# Fitting a nanobody to a bacterial response regulator receiver protein

The surface this nanobody covers on its target, a bacterial response regulator receiver protein, is a largely hydrophobic stretch made of a strand, the helices on either side and the adjoining loops.

Target sequence: MKEKTILLVEDSEDDVFFFQRALNRKGAKYPVQVAMDGDEAVNYLSGKGAFSDRTRHPLPDLIFLDIQMPRMNGHEVLRWIREQPELRTIPVVILSTSSQPIDIQRANAAGGNAYLLKTSNSEKFGTILDHTLYFWLEANQRLA

Starting nanobody: EVQLVESGGGLVQAGGSLRLSCVASGIDIGMHILAWYRQPPGNERDWVATISGQATAYADSVKGRFTVSRDNAKNTLYLQMNSLEPEDTATYYCWDSSTDIWGQGTLVTVSS

Modelled complex:
Amino acid sequence: MKEKTILLVEDSEDDVFFFQRALNRKGAKYPVQVAMDGDEAVNYLSGKGAFSDRTRHPLPDLIFLDIQMPRMNGHEVLRWIREQPELRTIPVVILSTSSQPIDIQRANAAGGNAYLLKTSNSEKFGTILDHTLYFWLEANQRLA
Amino acid sequence: EVQLVESGGGLVQAGGSLRLSCVASGIDIGMHILAWYRQPPGNERDWVATISGQATAYADSVKGRFTVSRDNAKNTLYLQMNSLEPEDTATYYCWDSSTDIWGQGTLVTVSS
């Protein structure tokens, strides 16, 4: 009964709250760890500093990544993840407000696995998240 | 304007095959989480298959018989349905879960 863990990389406290609220509407099934910027995400994934206790901060089974962050944009974080042998197979779902093809192409080129448009409708976002979690954490035949 | 349009449905005899298409316009679906659902007459929509990147998942009732795929150059999602049974009779819908957009559906009728 290994508990699956989600990492949300998001620099907006309001967006973190909205994400967690959307999941709670569907009966939160998985613990959500939060990194508030790209540097914190790298430290979390590297097990540095406060994140060295892997019982409290397990490596995630799924990452949601806001592609637009002030100090280190999400494309740089994603590329870094894909360069790390122990992390490169973790699924990464990109969160963005942009539906423009160029932004989707950039996310794909950086190694993203999926792209989700943010929505202000909590119920709809919760439904999308529930399907996404089921696919990547339970039904996905890609991982063993 | 963003649209998903299914096609390829029709009447087929049990044991036959059909290939459904879902053509997207107004969006690039290359990284989207795409699914097929079906609604048998008088019933709720049931999940059939999902694809994201190269990863796929199937409902138990269709495993081994149905294959989901996509052609990013044509912005099209496919469902190859083999060994069809009368219980596969339904309206088939494509869903882009990344944007929460549904197609209008295509009817598949499997006769015995």

All structures and binding outcomes here come from computer prediction, not from measurement. Residues are numbered sequentially along each chain, not by an antibody scheme. Each mutant is made from the incumbent, the best design so far, and compared with it.

## 1. G53S

If we introduce G53S in CDR2, should we expect the binder to improve?

Prediction: No, expect a decline. The binder's Gly53 only grazes the target's Asn113, and with serine the complex cannot be modelled reliably. The loop may need glycine's backbone freedom, or lack room for a side chain. The starting design remains the incumbent.

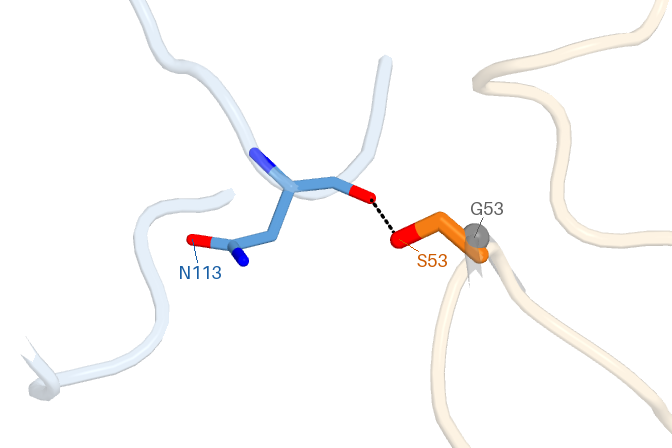
G53S beside the target's Asn113, with the old side chain gray, the new one orange and target residues blue. Throughout, dashed lines are the polar contacts of just the one model drawn; the description keeps to bonds found in a majority of the models.

## 2. M31I and H32W

If M31I and H32W are adopted in CDR1, are they worth keeping?

Prediction: No, modelled binding declines. The binder's Met31 nestles among the target's Ile104, Ala107, Asn108, Gly112, Ala114 and Tyr115, while His32 only brushes Ile104 and Tyr115. The mutant finds no dependable position. Branched isoleucine may fit this hollow less well than flexible methionine, or tryptophan may crowd its rim.

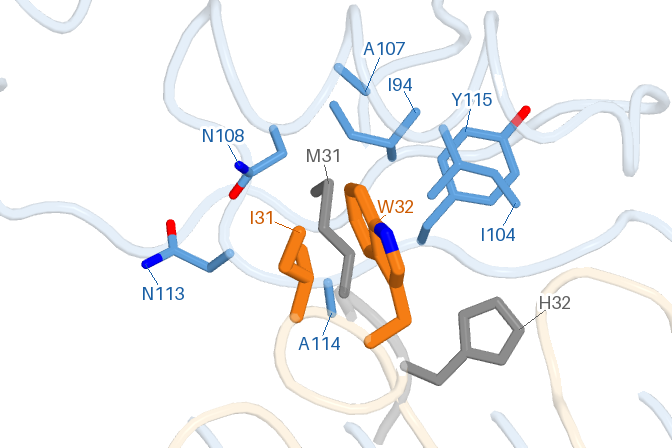
M31I and H32W near the target's Ile104, Ala107, Asn108 and Tyr115.

## 3. A57W

Would ordering A57W, in CDR2, give us a better binder?

Prediction: No, a worse one is expected. The binder's Ala57 rests against the target's Phe135 and Ala139. With tryptophan the binding mode becomes uncertain, which suggests that a space suited to a methyl group cannot take an indole ring.

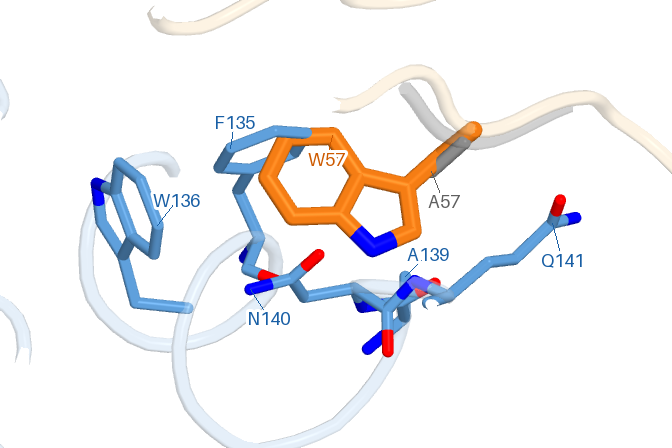
A57W laid onto the incumbent's pose, near the target's Phe135 and Ala139.

## 4. I33Y

If we introduce I33Y in CDR1, should we expect an improvement?

Prediction: No, expect a decline. The binder's Ile33 lies against the target's Ala114 and Thr132, between strand and helix. The tyrosine mutant has no trustworthy placement, perhaps because its broad, rigid ring cannot settle into that groove.

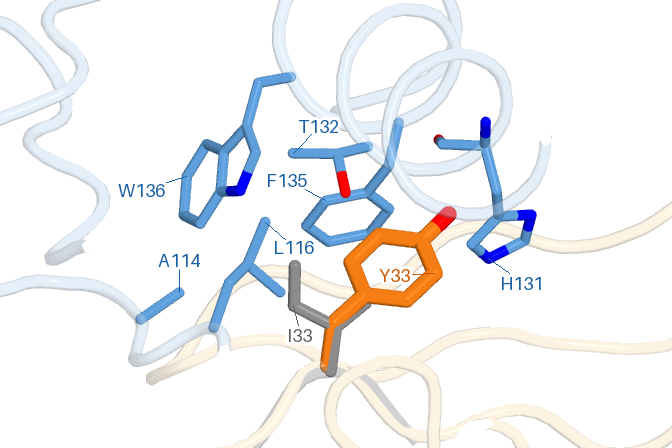
I33Y laid onto the incumbent's pose, among the target's Ala114, Thr132, Phe135 and Trp136.

## 5. S97T and T99D

If S97T and T99D are adopted in CDR3, are they worth keeping?

Prediction: Not especially; computed binding barely changes. The binder's Ser97 skims the target's Leu116, Ile128 and His131, whereas threonine, with its extra methyl, packs against Ile128 and His131. Meanwhile, charged Asp99 loses most of the contact that Thr99 makes with the target's Leu117. The gain and loss may cancel, and the incumbent stays.

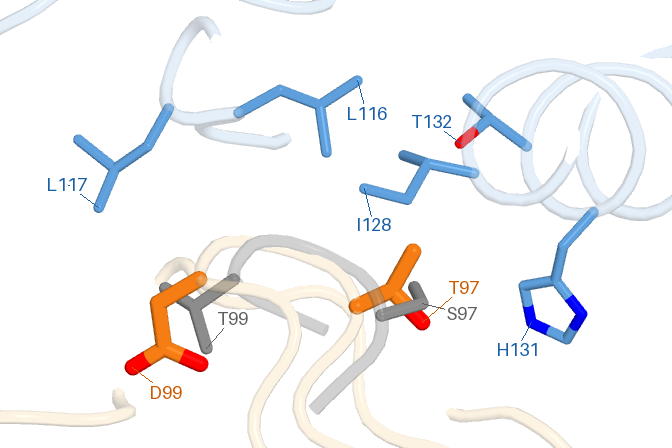
S97T and T99D beside the target's Leu117, Ile128 and His131.

## 6. A55P and S97R

Would ordering A55P in CDR2 with S97R in CDR3 give us a better binder?

Prediction: No, the mutant is expected to be worse. The binder's Ala55 leans on the target's Phe135, Trp136 and Arg142, and Ser97 sits lightly beside Leu116, Ile128 and His131. No convincing complex emerges. Proline may distort CDR2, or arginine may be too long and charged for its mostly nonpolar surroundings.

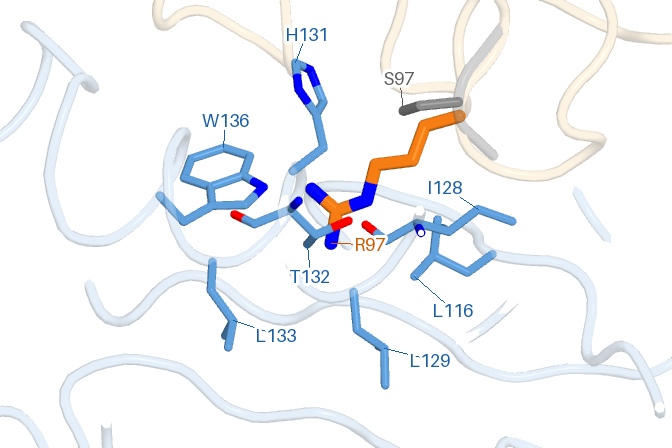
S97R laid onto the incumbent's pose, near the target's Leu116, Ile128 and His131.

## 7. S98D

If we introduce S98D in CDR3, should we expect the binder to improve?

Prediction: No, expect a decline. The binder's Ser98 fastens onto the target's strand: it hydrogen-bonds to the Tyr115 backbone, touches Leu116 and pairs backbone to backbone with Leu117. With aspartate the docking is unresolved. A likely reason is that a carboxylate cannot donate a hydrogen bond as a hydroxyl does, and is costly to bury.

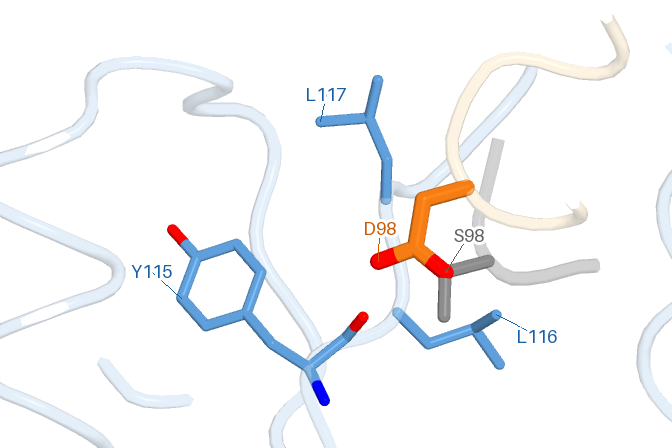
S98D against the target's Tyr115, Leu116 and Leu117.

## 8. S52F and T56S

If S52F and T56S are adopted in CDR2, are they worth keeping?

Prediction: No, modelled binding weakens. The binder's Ser52 hydrogen-bonds to the backbone of the target's Asn113 and fits against Phe135 and Trp136, while Thr56 merely grazes Phe135, Asn140 and Gln141. The mutant cannot be placed with assurance. Phenylalanine's bulk is the more obvious suspect, though neither change is tested alone.

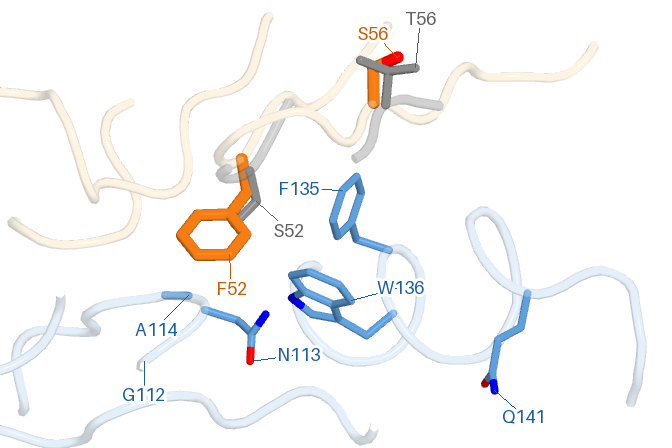
S52F and T56S near the target's Asn113, Phe135, Trp136 and Gln141.

## 9. A57Y

Would ordering A57Y, in CDR2, give us a better binder?

Prediction: No, a worse one is expected. Tyrosine replaces the alanine lying against the target's Phe135 and Ala139, and no reliable arrangement results. Since tryptophan fares the same way, this position probably lacks room for an aromatic ring.

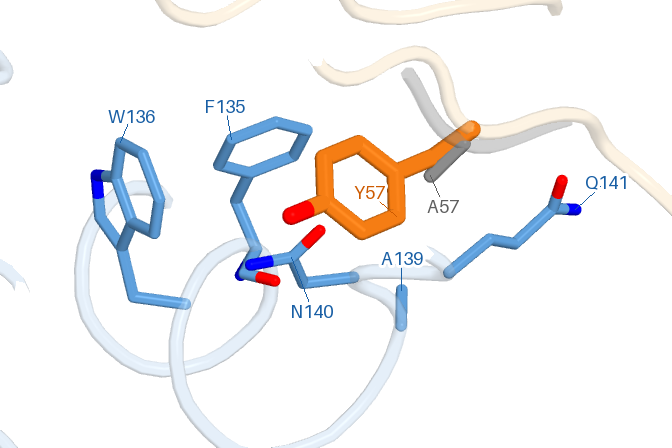
A57Y laid onto the incumbent's pose, beside the target's Phe135 and Ala139.

## 10. H32Y and S98I

If we introduce H32Y in CDR1 and S98I in CDR3, should we expect an improvement?

Prediction: No, expect a decline, with the binding mode left in doubt. The binder's His32 has only slight contact with the target's Ile104 and Tyr115, but Ser98 bonds to the Tyr115 backbone. Isoleucine, like aspartate, is larger than serine and lacks its hydroxyl, which could explain the result. Tyr32 may also contribute.

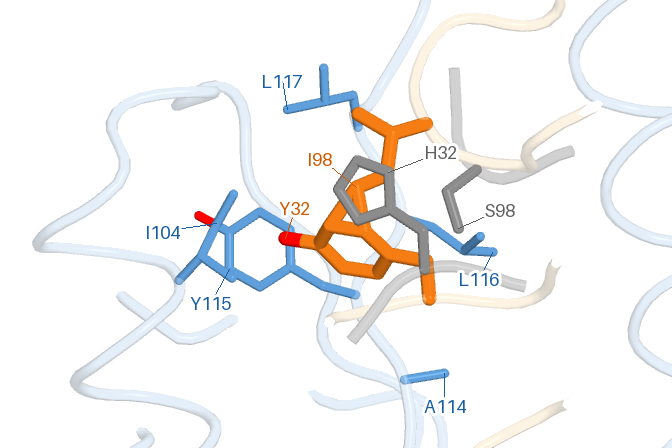
S98I and H32Y laid onto the incumbent's pose, near the target's Ile104, Tyr115 and Leu117.

## 11. Y58P and D100E

If Y58P in CDR2 and D100E in CDR3 are adopted, are they worth keeping?

Prediction: No, computed binding declines. The binder's Tyr58 has no lasting contact with the target, and Asp100 rests on the target's Ile128. The mutant's position is uncertain, and these contacts do not explain why. Proline might disturb the nanobody's own backbone, or the longer glutamate might fit poorly.

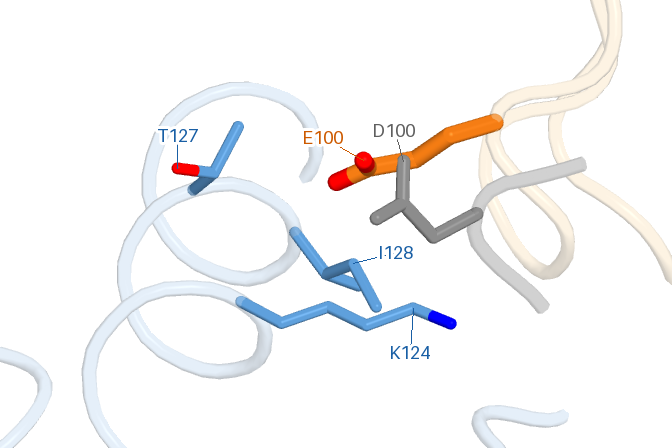
D100E near the target's Lys124, Thr127 and Ile128.

## 12. G53V and T56P

Would ordering G53V with T56P, both in CDR2, give us a better binder?

Prediction: No, it is expected to be worse, and no clear complex forms in the model. The binder's Gly53 just reaches the target's Asn113, and Thr56 brushes Phe135, Asn140 and Gln141. With so little contact to lose, loop shape is a plausible cause: removing glycine and adding proline both restrict the backbone.

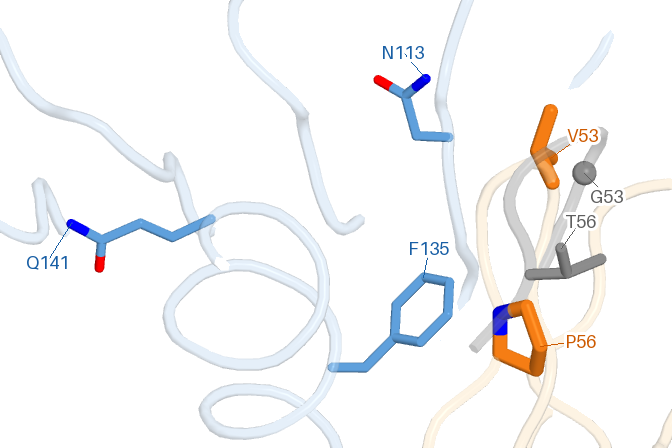
T56P and G53V near the target's Asn113, Phe135 and Gln141.

## 13. I33M and Q54G

If we introduce I33M in CDR1 and Q54G in CDR2, should we expect the binder to improve?

Prediction: Yes, expect a large improvement. The binder's Met33 keeps isoleucine's contacts with the target's Ala114 and Thr132 and also reaches Phe135 and Trp136. A slender, flexible chain seems able to follow the groove where tyrosine cannot. Position 54 makes no steady contact before or after, but glycine may relax the CDR2 turn, so the credit belongs to the pair. This mutant becomes the incumbent.

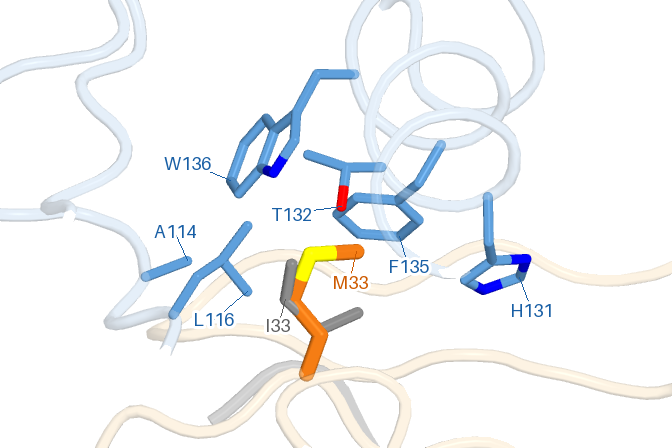
I33M among the target's Ala114, Thr132, Phe135 and Trp136.

## 14. S97Y

If S97Y is adopted in CDR3, is it worth keeping?

Prediction: No, modelled binding declines. The binder's Ser97 lightly touches the target's Ile128 and His131, whereas tyrosine lies against Leu116 and the whole nanobody shifts. The binder gains contact from Ile27 to the target's Pro101, and hydrogen bonds from Tyr37 to His131 and from the Met31 backbone to Asn108. However, Met31 loses its packing with Ala107, Gly112 and Ala114. The ring apparently makes room for itself at the expense of that anchor. The incumbent stays.

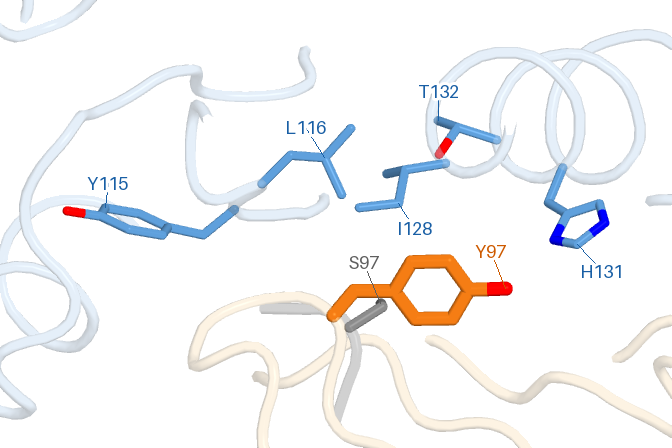
S97Y near the target's Leu116, Ile128 and His131, with the old binder laid onto the new pose.

## 15. M33Q and S52A

Would ordering M33Q in CDR1 with S52A in CDR2 give us a better binder?

Prediction: Yes, a better one is expected. The binder's Gln33 still touches the target's Ala114 and Thr132, trades methionine's packing against Phe135 and Trp136 for contact with Leu116, and hydrogen-bonds to Thr132 and Trp136. Glutamine has similar reach, and its amide probably satisfies polar groups inside the groove. The binder's Ala52 gives up serine's bond to the Asn113 backbone but stays against Phe135 and Trp136. The effects cannot be separated, and both changes enter the new incumbent.

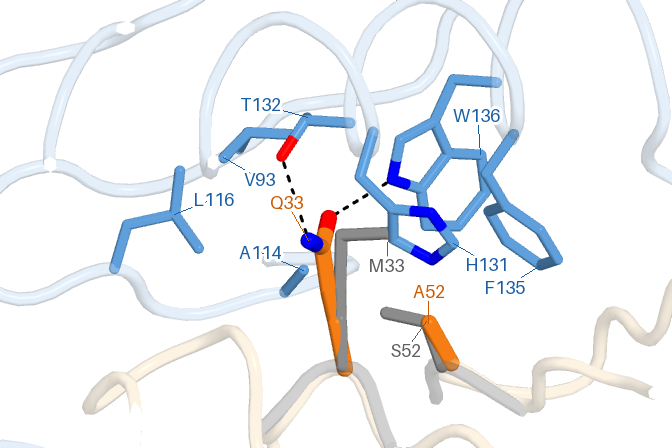
M33Q and S52A among the target's Leu116, Thr132, Phe135 and Trp136.

## 16. D28E and S98D

If we introduce D28E in CDR1 and S98D in CDR3, should we expect an improvement?

Prediction: No, expect a steep decline, with no credible placement on the target. The binder's Asp28 only skirts the target's Ile104 and Gln105, while Ser98 still grips the strand from Tyr115 to Leu117. S98D alone also harms the starting design's prediction, so it is the likelier cause. The incumbent stays.

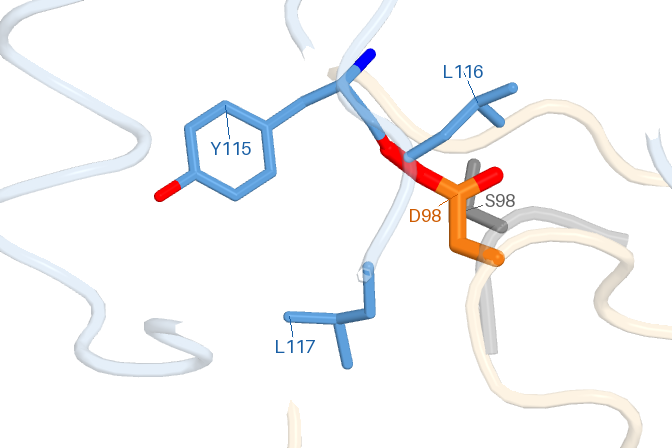
S98D beside the target's Tyr115, Leu116 and Leu117.

## 17. A55R

If A55R is adopted in CDR2, is it worth keeping?

Prediction: Yes, computed binding improves. In the incumbent, the binder's Ala55 touches the target's Phe135, Trp136 and Asn140. Arginine keeps Phe135 and extends to Gln141 and Leu143 in the C-terminal tail.

The neighbouring contacts rearrange too. The binder's Gly54 forms a backbone hydrogen bond with the target's Ala144, and Thr56 switches its backbone partner from Gln141 to Arg142 while packing against Ala144. The binder's Ala52 loses Trp136, and Ala57 loses Ala139. No salt bridge appears, so arginine's length may matter more than its charge, helping to lay the tail along CDR2. This mutant becomes the incumbent.

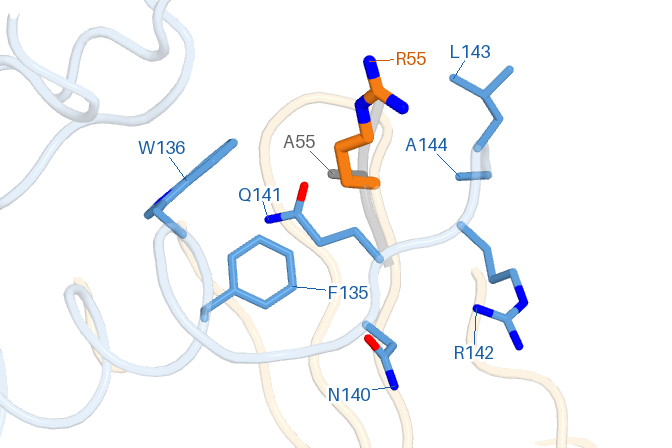
A55R near the target's Phe135, Gln141, Arg142, Leu143 and Ala144.

## The resulting design

The best design overall is mutant 17, which differs from the start by I33Q, S52A, Q54G and A55R. It is predicted to bind far better, with a confidently modelled interface.

Final sequence: EVQLVESGGGLVQAGGSLRLSCVASGIDIGMHQLAWYRQPPGNERDWVATIAGGRTAYADSVKGRFTVSRDNAKNTLYLQMNSLEPEDTATYYCWDSSTDIWGQGTLVTVSS

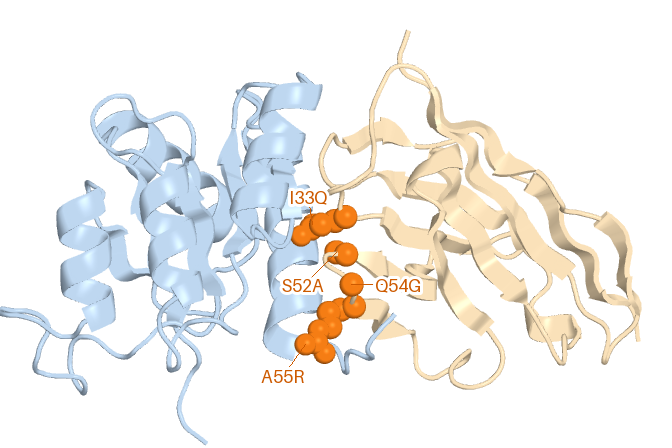
The whole final complex, with the target pale blue, the binder pale orange and the side chains that differ from the start as orange spheres.

## What this target wants from a binder

The predictions favor holding the target's strand from both CDR1 and CDR3. The binder's Met31 fills the hollow between Ile104 and Tyr115 and bonds to the Tyr115 backbone, while Ser98 offers a small hydroxyl and backbone pairing with Leu117. Between strand and helix, binder position 33 appears to suit a long, unbranched side chain, particularly glutamine, which bonds to the target's Thr132 and Trp136.

Around the target's Phe135, the models favor small residues at binder positions 52 and 57. Glycine at 53, whose backbone bonds to the target's Asn113 in the final design, and glycine at 54 accompany a long arginine at 55 that reaches the tail. The binder's Trp47, Thr50 and Trp95 meet the helix around the target's His131, though their importance is untested.

The predictions argue against aromatic rings at binder positions 33, 57 and 97, serine at 53 and aspartate at 98. Bulk at 32, 52 or 98, branching at 31 or 53, arginine at 97 and prolines in CDR2 are also suspect, but these appear only in paired changes.